The target is polynucleotide kinase from Triparma, possibly just one domain of it.

Target sequence: MAKKRKKVGKASAAGQNIDGSVSYTFLDIDGVLAPFGGGEPPPRPANEDCSEFFAPFDPDCLNRLAQLVSRTSTTLVLSSSWRASPSAIDAIRERFRDFGSPLAEQTIALTTDLKRHEPRQWEILRWLEANRLVDSCWCALDDEDLIDGAENRQRREVFVNRAVLVQSEVGFNDDNLERALQILNSQHA

Starting minibinder: MDRKKAEKQMRKAIMLLVLGDGDEPDEEDKKFFLEFMKKHPEVFEAFKKRYPKVMKRLLKELQ

In silico complex, binder last:
Amino acid sequence: MAKKRKKVGKASAAGQNIDGSVSYTFLDIDGVLAPFGGGEPPPRPANEDCSEFFAPFDPDCLNRLAQLVSRTSTTLVLSSSWRASPSAIDAIRERFRDFGSPLAEQTIALTTDLKRHEPRQWEILRWLEANRLVDSCWCALDDEDLIDGAENRQRREVFVNRAVLVQSEVGFNDDNLERALQILNSQHA
Amino acid sequence: MDRKKAEKQMRKAIMLLVLGDGDEPDEEDKKFFLEFMKKHPEVFEAFKKRYPKVMKRLLKELQ
């Protein structure tokens, strides 16, 4: 029943892409869409009890993420600590809706599992292994070093050609976008 | 651990322990936070100044 490249009917087998996705991009937030060197705090949102904590997204980083999605049709998989909070996920969705297409179509339906004391590399790897997508088309956008970071080096061979190391002060920049495009487009050749 | 990595870890702790819908802090969470405050008092104080409501709730959760 399962097929490597093409599906017949609706049957699904291990290792097939989810819901017609063509590729996956694991998305961190802090240091990626919300760089740590960003200036003034934003005006206070209406949701008082946690609103000041959900840092605004950098418009240029958002625009570059939108370009990545538009040019590759990649599906975002939330790998950020923001996935622990329903309010934080709602904030991401609201900001994507406010940006418009193609981010507005990203429902943030896919997240890595939350493990309190586990390194980011293992969170991403577990998601890939559970879905049998390790060899699929994917990249990871993160300001943690997923290749040689102290907690993130045991499976460097999986991440060496997939991880895009973002500088926390700058966020997702043009060089990062070019690298992510190279990774995702090379999987289609 | 540099300052940015420490800030990111503080944000993770807040997301998990204050703003998440998960379990209450266990003894490992409390031990981690105590060690964090010893290693990175500057980050802890900066967060108390910047995010006073969230940090007040964090400290209550750790009691």

All structures and binding outcomes here are computed predictions, with no experimental measurements behind them.

## Variant 1: the first loop

The D21->F + G22->L variant, modelled with the target, was seemingly a weaker binder than the starting design, our initial baseline. F21 lay against the target's P86 as the aspartate had, and L22 reached the target's R116, but the binder's V54 lost the target's F53. Replacing a flexible glycine may have strained the loop, though neither mutation was tested alone.

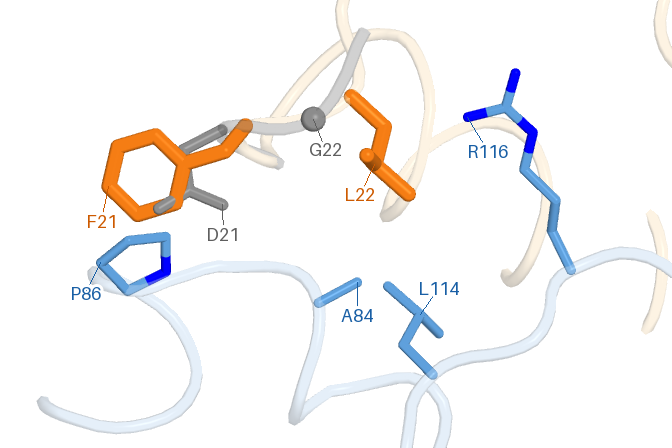
D21->F + G22->L near the target's P86 and R116, with old side chains gray, new ones orange and target residues blue. Throughout, dashed lines are the polar contacts of just the one model drawn; the discussion ignores those that don't recur across predictions.

## Variant 2: positions 15, 16 and 20

According to the prediction, M15->H + L16->H + G20->F bound far worse than the baseline, with no reliable pose. M15 had filled a largely hydrophobic pocket formed by the target's F53, F54, S81, W82 and A88, while L16 met the target's L114 and R116. Polar histidines plausibly suited these sites poorly, and a ring at 20 may have added crowding.

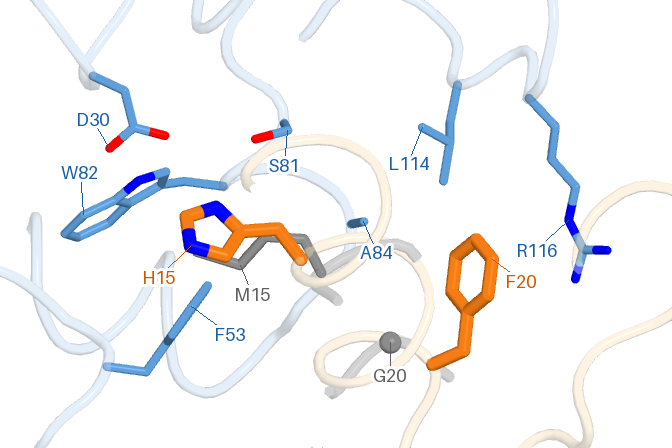
M15->H + G20->F, overlaid on the earlier pose, near the target's F53, W82 and A84.

## Variant 3: position 5

The predicted affinity with K5->R roughly equalled the baseline's. Neither side chain held a lasting contact with the target, and the charge was unchanged. The binder's V54 again lost the target's F53, so that loss alone probably didn't explain variant 1.

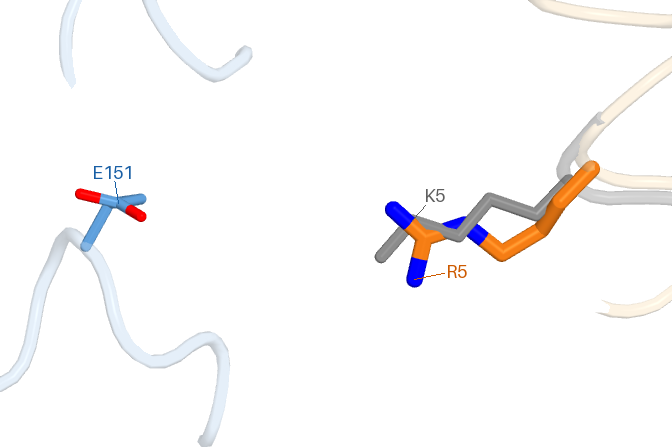
K5->R with the target's E151.

## Variant 4: positions 8, 9 and 28

For K8->A + Q9->R + E28->R, we'd expect weaker binding than the baseline's. K8 had formed salt bridges with the target's D28, D142 and D143, whereas alanine only touched the target's F36. Position 9 stayed out of contact, and position 28 stayed against the target's H117. Leaving the acidic cluster without its lysine was the likeliest cost.

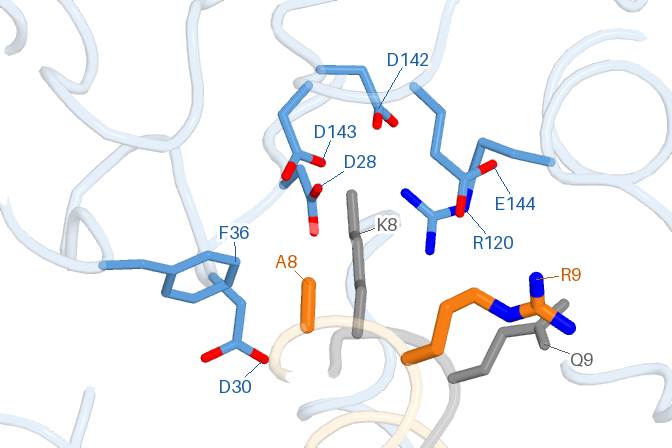
K8->A + Q9->R near the target's D28, F36, D142 and D143.

## Variant 5: positions 28, 50 and 51

Modelled in the complex, E28->M + R50->M + Y51->E seemingly bound no differently, and the baseline stayed. The methionines kept the contacts with the target's H117 and P41. E51 still touched the target's F53 and gained a salt bridge to its R44, while the binder's R11 lost its salt bridge to the target's D30. Gains and losses may have cancelled.

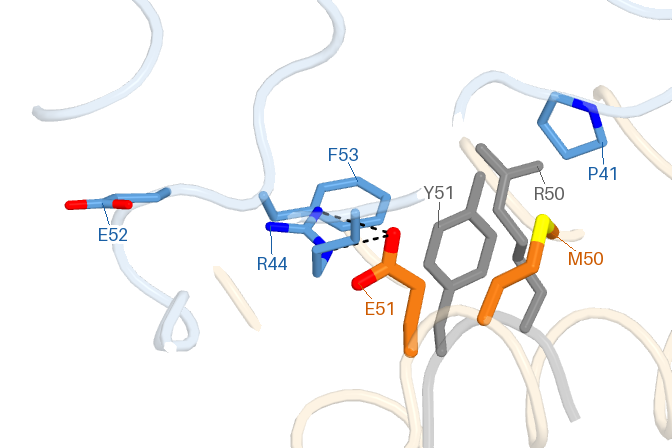
Y51->E + R50->M near the target's P41, R44 and F53.

## Variant 6: position 8

The prediction had K8->H binding worse than the baseline. Histidine kept the contact with the target's F36 but none of the three salt bridges. It is shorter than lysine and mostly neutral, so this single mutation suggested that the acidic cluster needs a positive charge with enough reach.

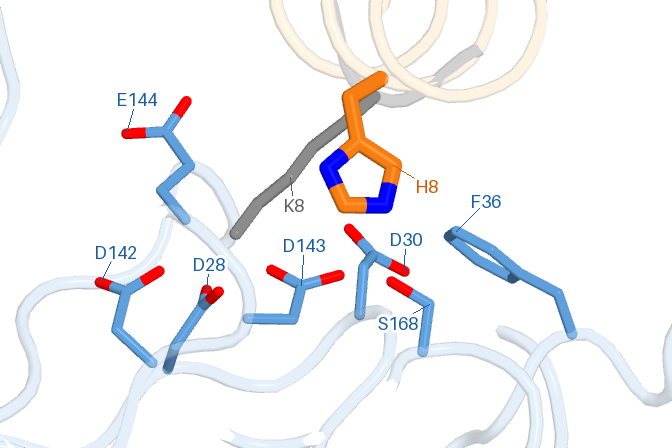
K8->H near the target's D28, F36, D142 and D143.

## Variant 7: positions 11, 14 and 16

Computed affinity with R11->E + I14->L + L16->F trailed the baseline's by a wide margin, and no dependable pose emerged. R11 had paired with the target's D30, lain against its F36 and F53, and hydrogen-bonded to that F53's backbone. Putting an acid beside an aspartate looked more damaging than the two hydrophobic swaps, although this variant couldn't separate them.

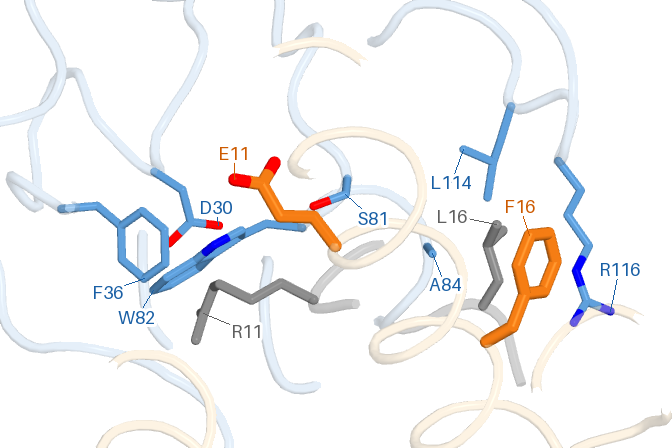
R11->E + L16->F near the target's D30, F36 and L114.

## Variant 8: positions 15 and 54

We'd expect M15->F + V54->L to bind more strongly, and it became the new baseline. F15 touched the same five target residues as methionine, and a rigid ring may have fitted better among the target's F53, F54 and W82. L54 kept the target's F53 and added contact with its D49, including a backbone hydrogen bond. Either mutation could have supplied the gain.

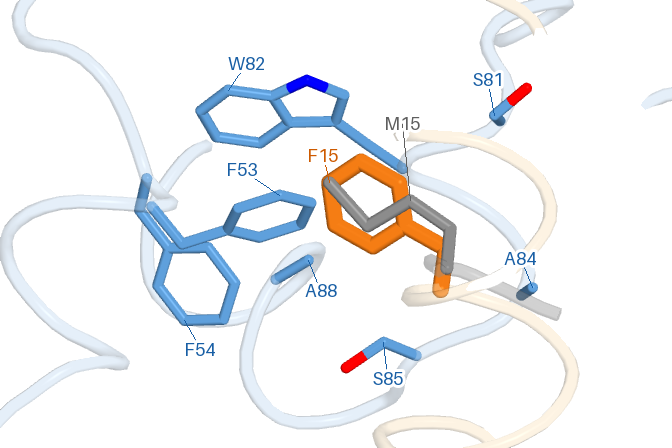
M15->F among the target's F53, F54, S81, W82 and A88.

## Variant 9: position 19

In the model, L19->N was seemingly a far weaker binder than the baseline and had no trustworthy pose. Leucine had nestled against the target's C50, F53 and F54, with its backbone hydrogen-bonded to the target's S85. Asparagine is similar in size but polar, so the patch probably depended on a greasy side chain.

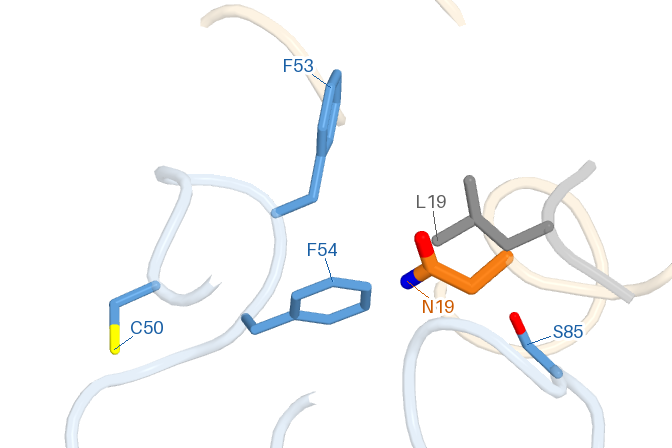
L19->N near the target's C50, F53, F54 and S85.

## Variant 10: position 4

According to the prediction, K4->N bound better than the baseline and was carried forward. Asparagine kept lysine's contact with the target's F36 and added a hydrogen bond to the target's S168. The short amide seemed well placed to meet a serine at the interface's edge.

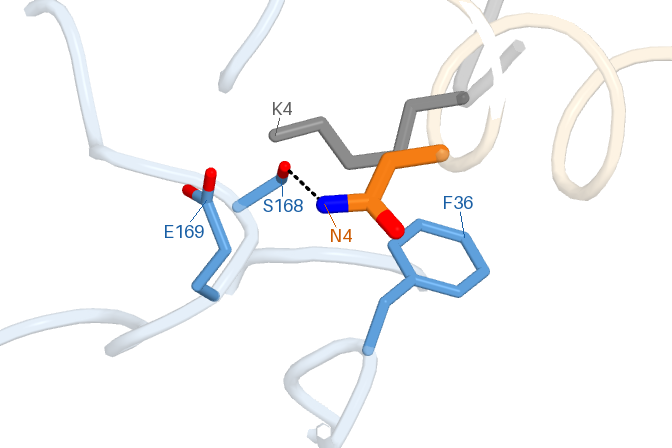
K4->N near the target's F36, S168 and E169.

## Variant 11: positions 8 and 11

The modelled affinity with K8->A + R11->V fell far below the baseline's, and the binder couldn't be placed with confidence. Both positive side chains facing the target's D28, D30, D142 and D143 were gone. Variant 4 had kept a pose with A8, so also losing R11 plausibly tipped the balance.

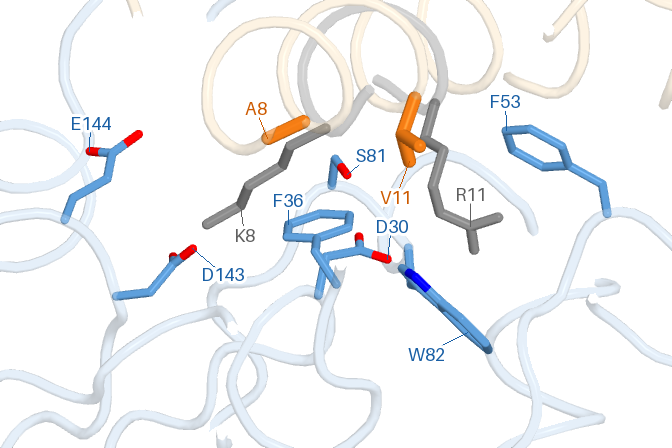
K8->A + R11->V near the target's D30, F36 and D143.

## Variant 12: positions 7, 11 and 14

For E7->Q + R11->K + I14->K, we'd expect far weaker binding than the baseline's, again without a credible pose. E7 had rested on the target's F36, and I14 on its F53. Lysine at 11 kept the charge but lacked arginine's flat, multi-donor tip, while lysine at 14 put a charge on a hydrophobic surface. Either could have been responsible, and a role for Q7 wasn't excluded.

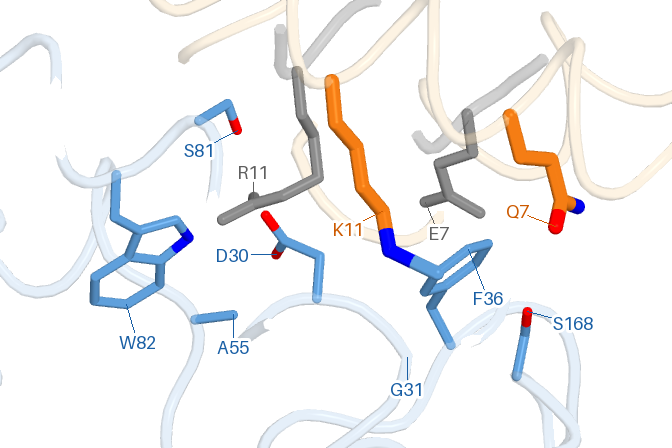
R11->K + E7->Q near the target's D30, F36 and S168.

## Variant 13: positions 17, 50 and 54

The modelled L17->F + R50->K + L54->F variant seemed to bind much like the baseline and wasn't kept. F17 gained contact with the target's R116, while K50 let go of the target's P41. F54 on the binder kept the target's F53 but lost its C50. The extra aromatic bulk apparently just traded one contact for another.

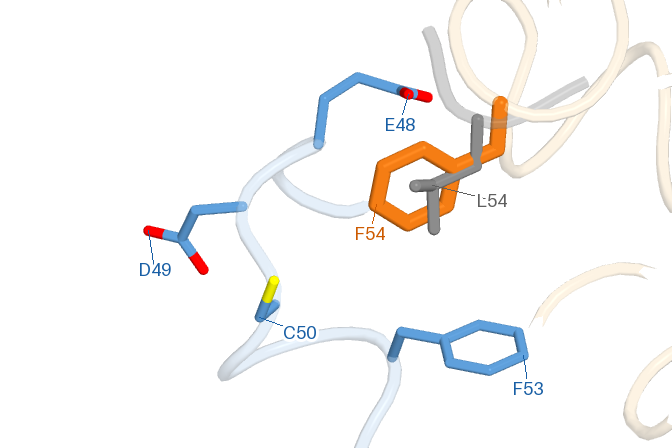
L54->F near the target's D49, C50 and F53.

## Variant 14: positions 19 and 47

By the prediction, L19->K + F47->P bound far worse than the baseline. K19 left the target's C50, F53 and F54 and only grazed its residues 84 to 87, echoing the trouble with polar asparagine there. The binder's F47 had merely brushed the target's F53, but proline may also have disrupted the third helix.

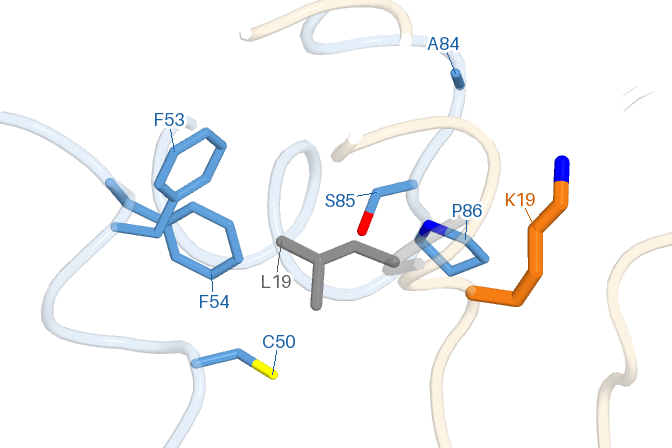
L19->K near the target's C50, F53, F54 and S85.

## Variant 15: positions 12, 20 and 52

Predicted affinity with K12->A + G20->D + P52->K about matched the baseline's, so nothing was carried forward. A12 kept only a faint contact with the target's S81, D20 settled against its A84, and K52 lost proline's marginal contact with its R44. These positions appeared fairly tolerant.

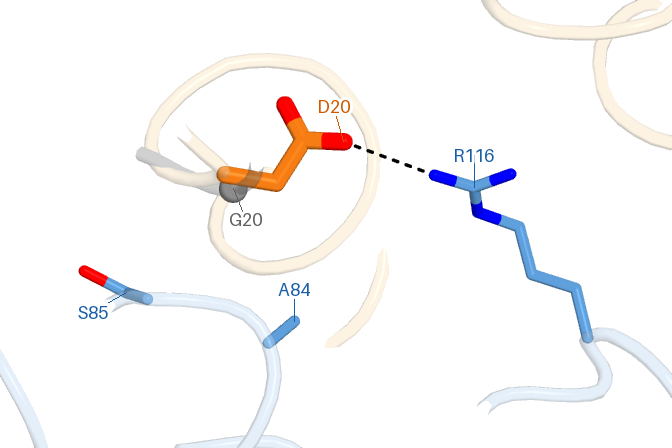
G20->D near the target's A84, S85 and R116.

## Variant 16: position 11

With R11->E alone, we'd expect far weaker binding than the baseline's. The salt bridge to the target's D30 and the hydrogen bond to its F53 backbone disappeared, and glutamate sat near the like charges of the target's D28 and D30. The pose shifted, costing the binder's N4 its hydrogen bond to the target's S168. Charge reversal here could by itself have explained variant 7.

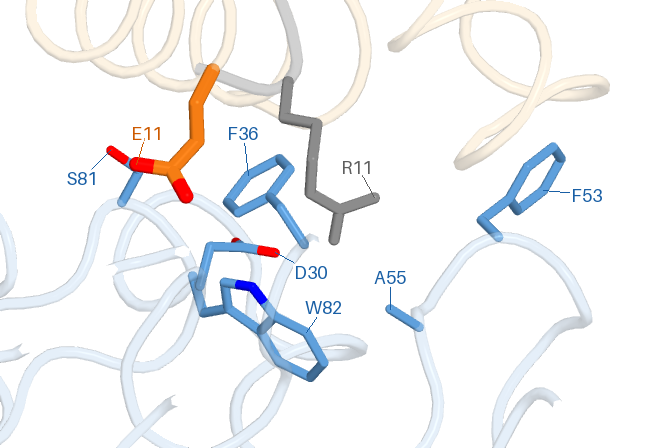
R11->E near the target's D30, F36 and F53.

## Variant 17: position 20

In complex, the modelled G20->A variant seemingly bound no differently from the baseline, which stayed. The methyl group met the target's A84, but the binder's F15 lost the target's A88, and L19 lost its backbone hydrogen bond to the target's S85. As with aspartate in variant 15, reaching A84 brought no evident benefit.

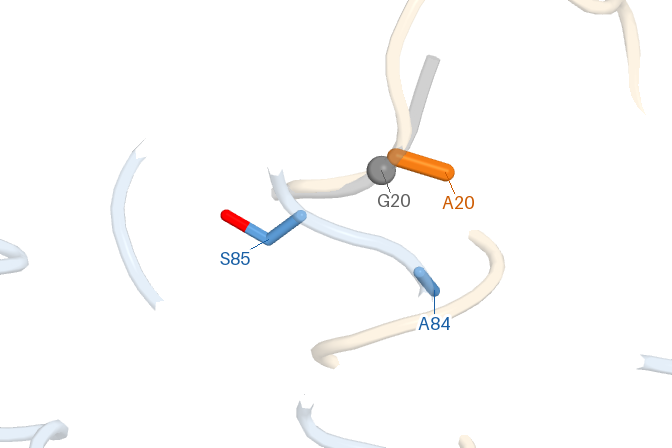
G20->A beside the target's A84 and S85.

## Variant 18: positions 16, 23 and 51

According to the prediction, L16->Y + D23->I + Y51->F bound better and became the baseline. Y16 lay against the target's S81, A84 and L114, where leucine had by then only skimmed the latter two. I23 met the target's R116, which D23 no longer held steadily. F51 kept the target's F53 and added its A46, which also formed a backbone hydrogen bond with the binder's R50. Broader packing was the likely reason, but no single mutation could be credited.

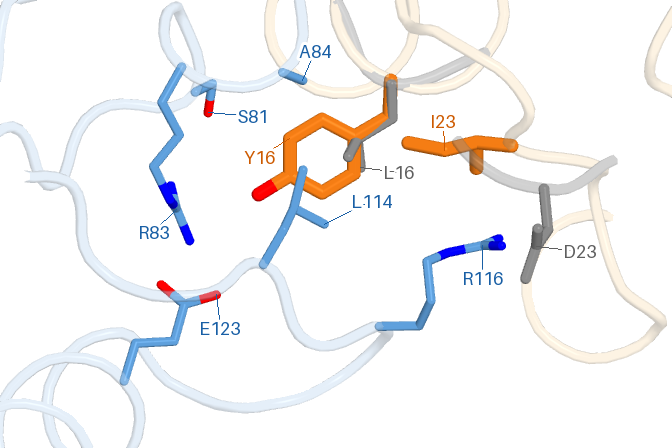
L16->Y + D23->I near the target's S81, A84, L114 and R116.

## The overall best design

Variant 18 was the best design, carrying K4->N + M15->F + L16->Y + D23->I + Y51->F + V54->L. It was predicted to bind far better than the start, with a confidently modelled interface.

Final sequence: MDRNKAEKQMRKAIFYLVLGDGIEPDEEDKKFFLEFMKKHPEVFEAFKKRFPKLMKRLLKELQ

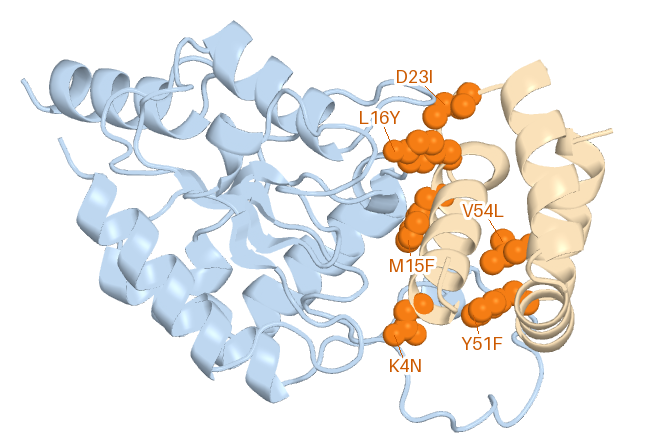
The final complex, with the target pale blue, the binder pale orange and side chains that differ from the start as orange spheres.

## What the target wants

The predictions favored a first helix that served two neighboring surfaces. For the target's acidic D28, D30 and D142 to E144, they favored long positive side chains, K8 and R11 on the binder. For the hydrophobic patch around the target's C50, F53, F54 and W82, they favored nonpolar I14, F15 and L19, with F51 and L54 also covering the target's F53.

At the edges, they favored N4 for its hydrogen bond to the target's S168. Y16 and I23 belonged to a successful combination that extended packing toward the target's L114 and R116. Binder positions 5, 12, 28, 50 and 52 seemed more forgiving, and position 20 tolerated alanine or aspartate.

The predictions argued most clearly against losing the charge at binder position 8, reversing it at 11, or making 19 polar. Polar residues at 14 to 16 other than Y16, and bulky replacements at 21 and 22, also looked risky, though they were only tested in combinations.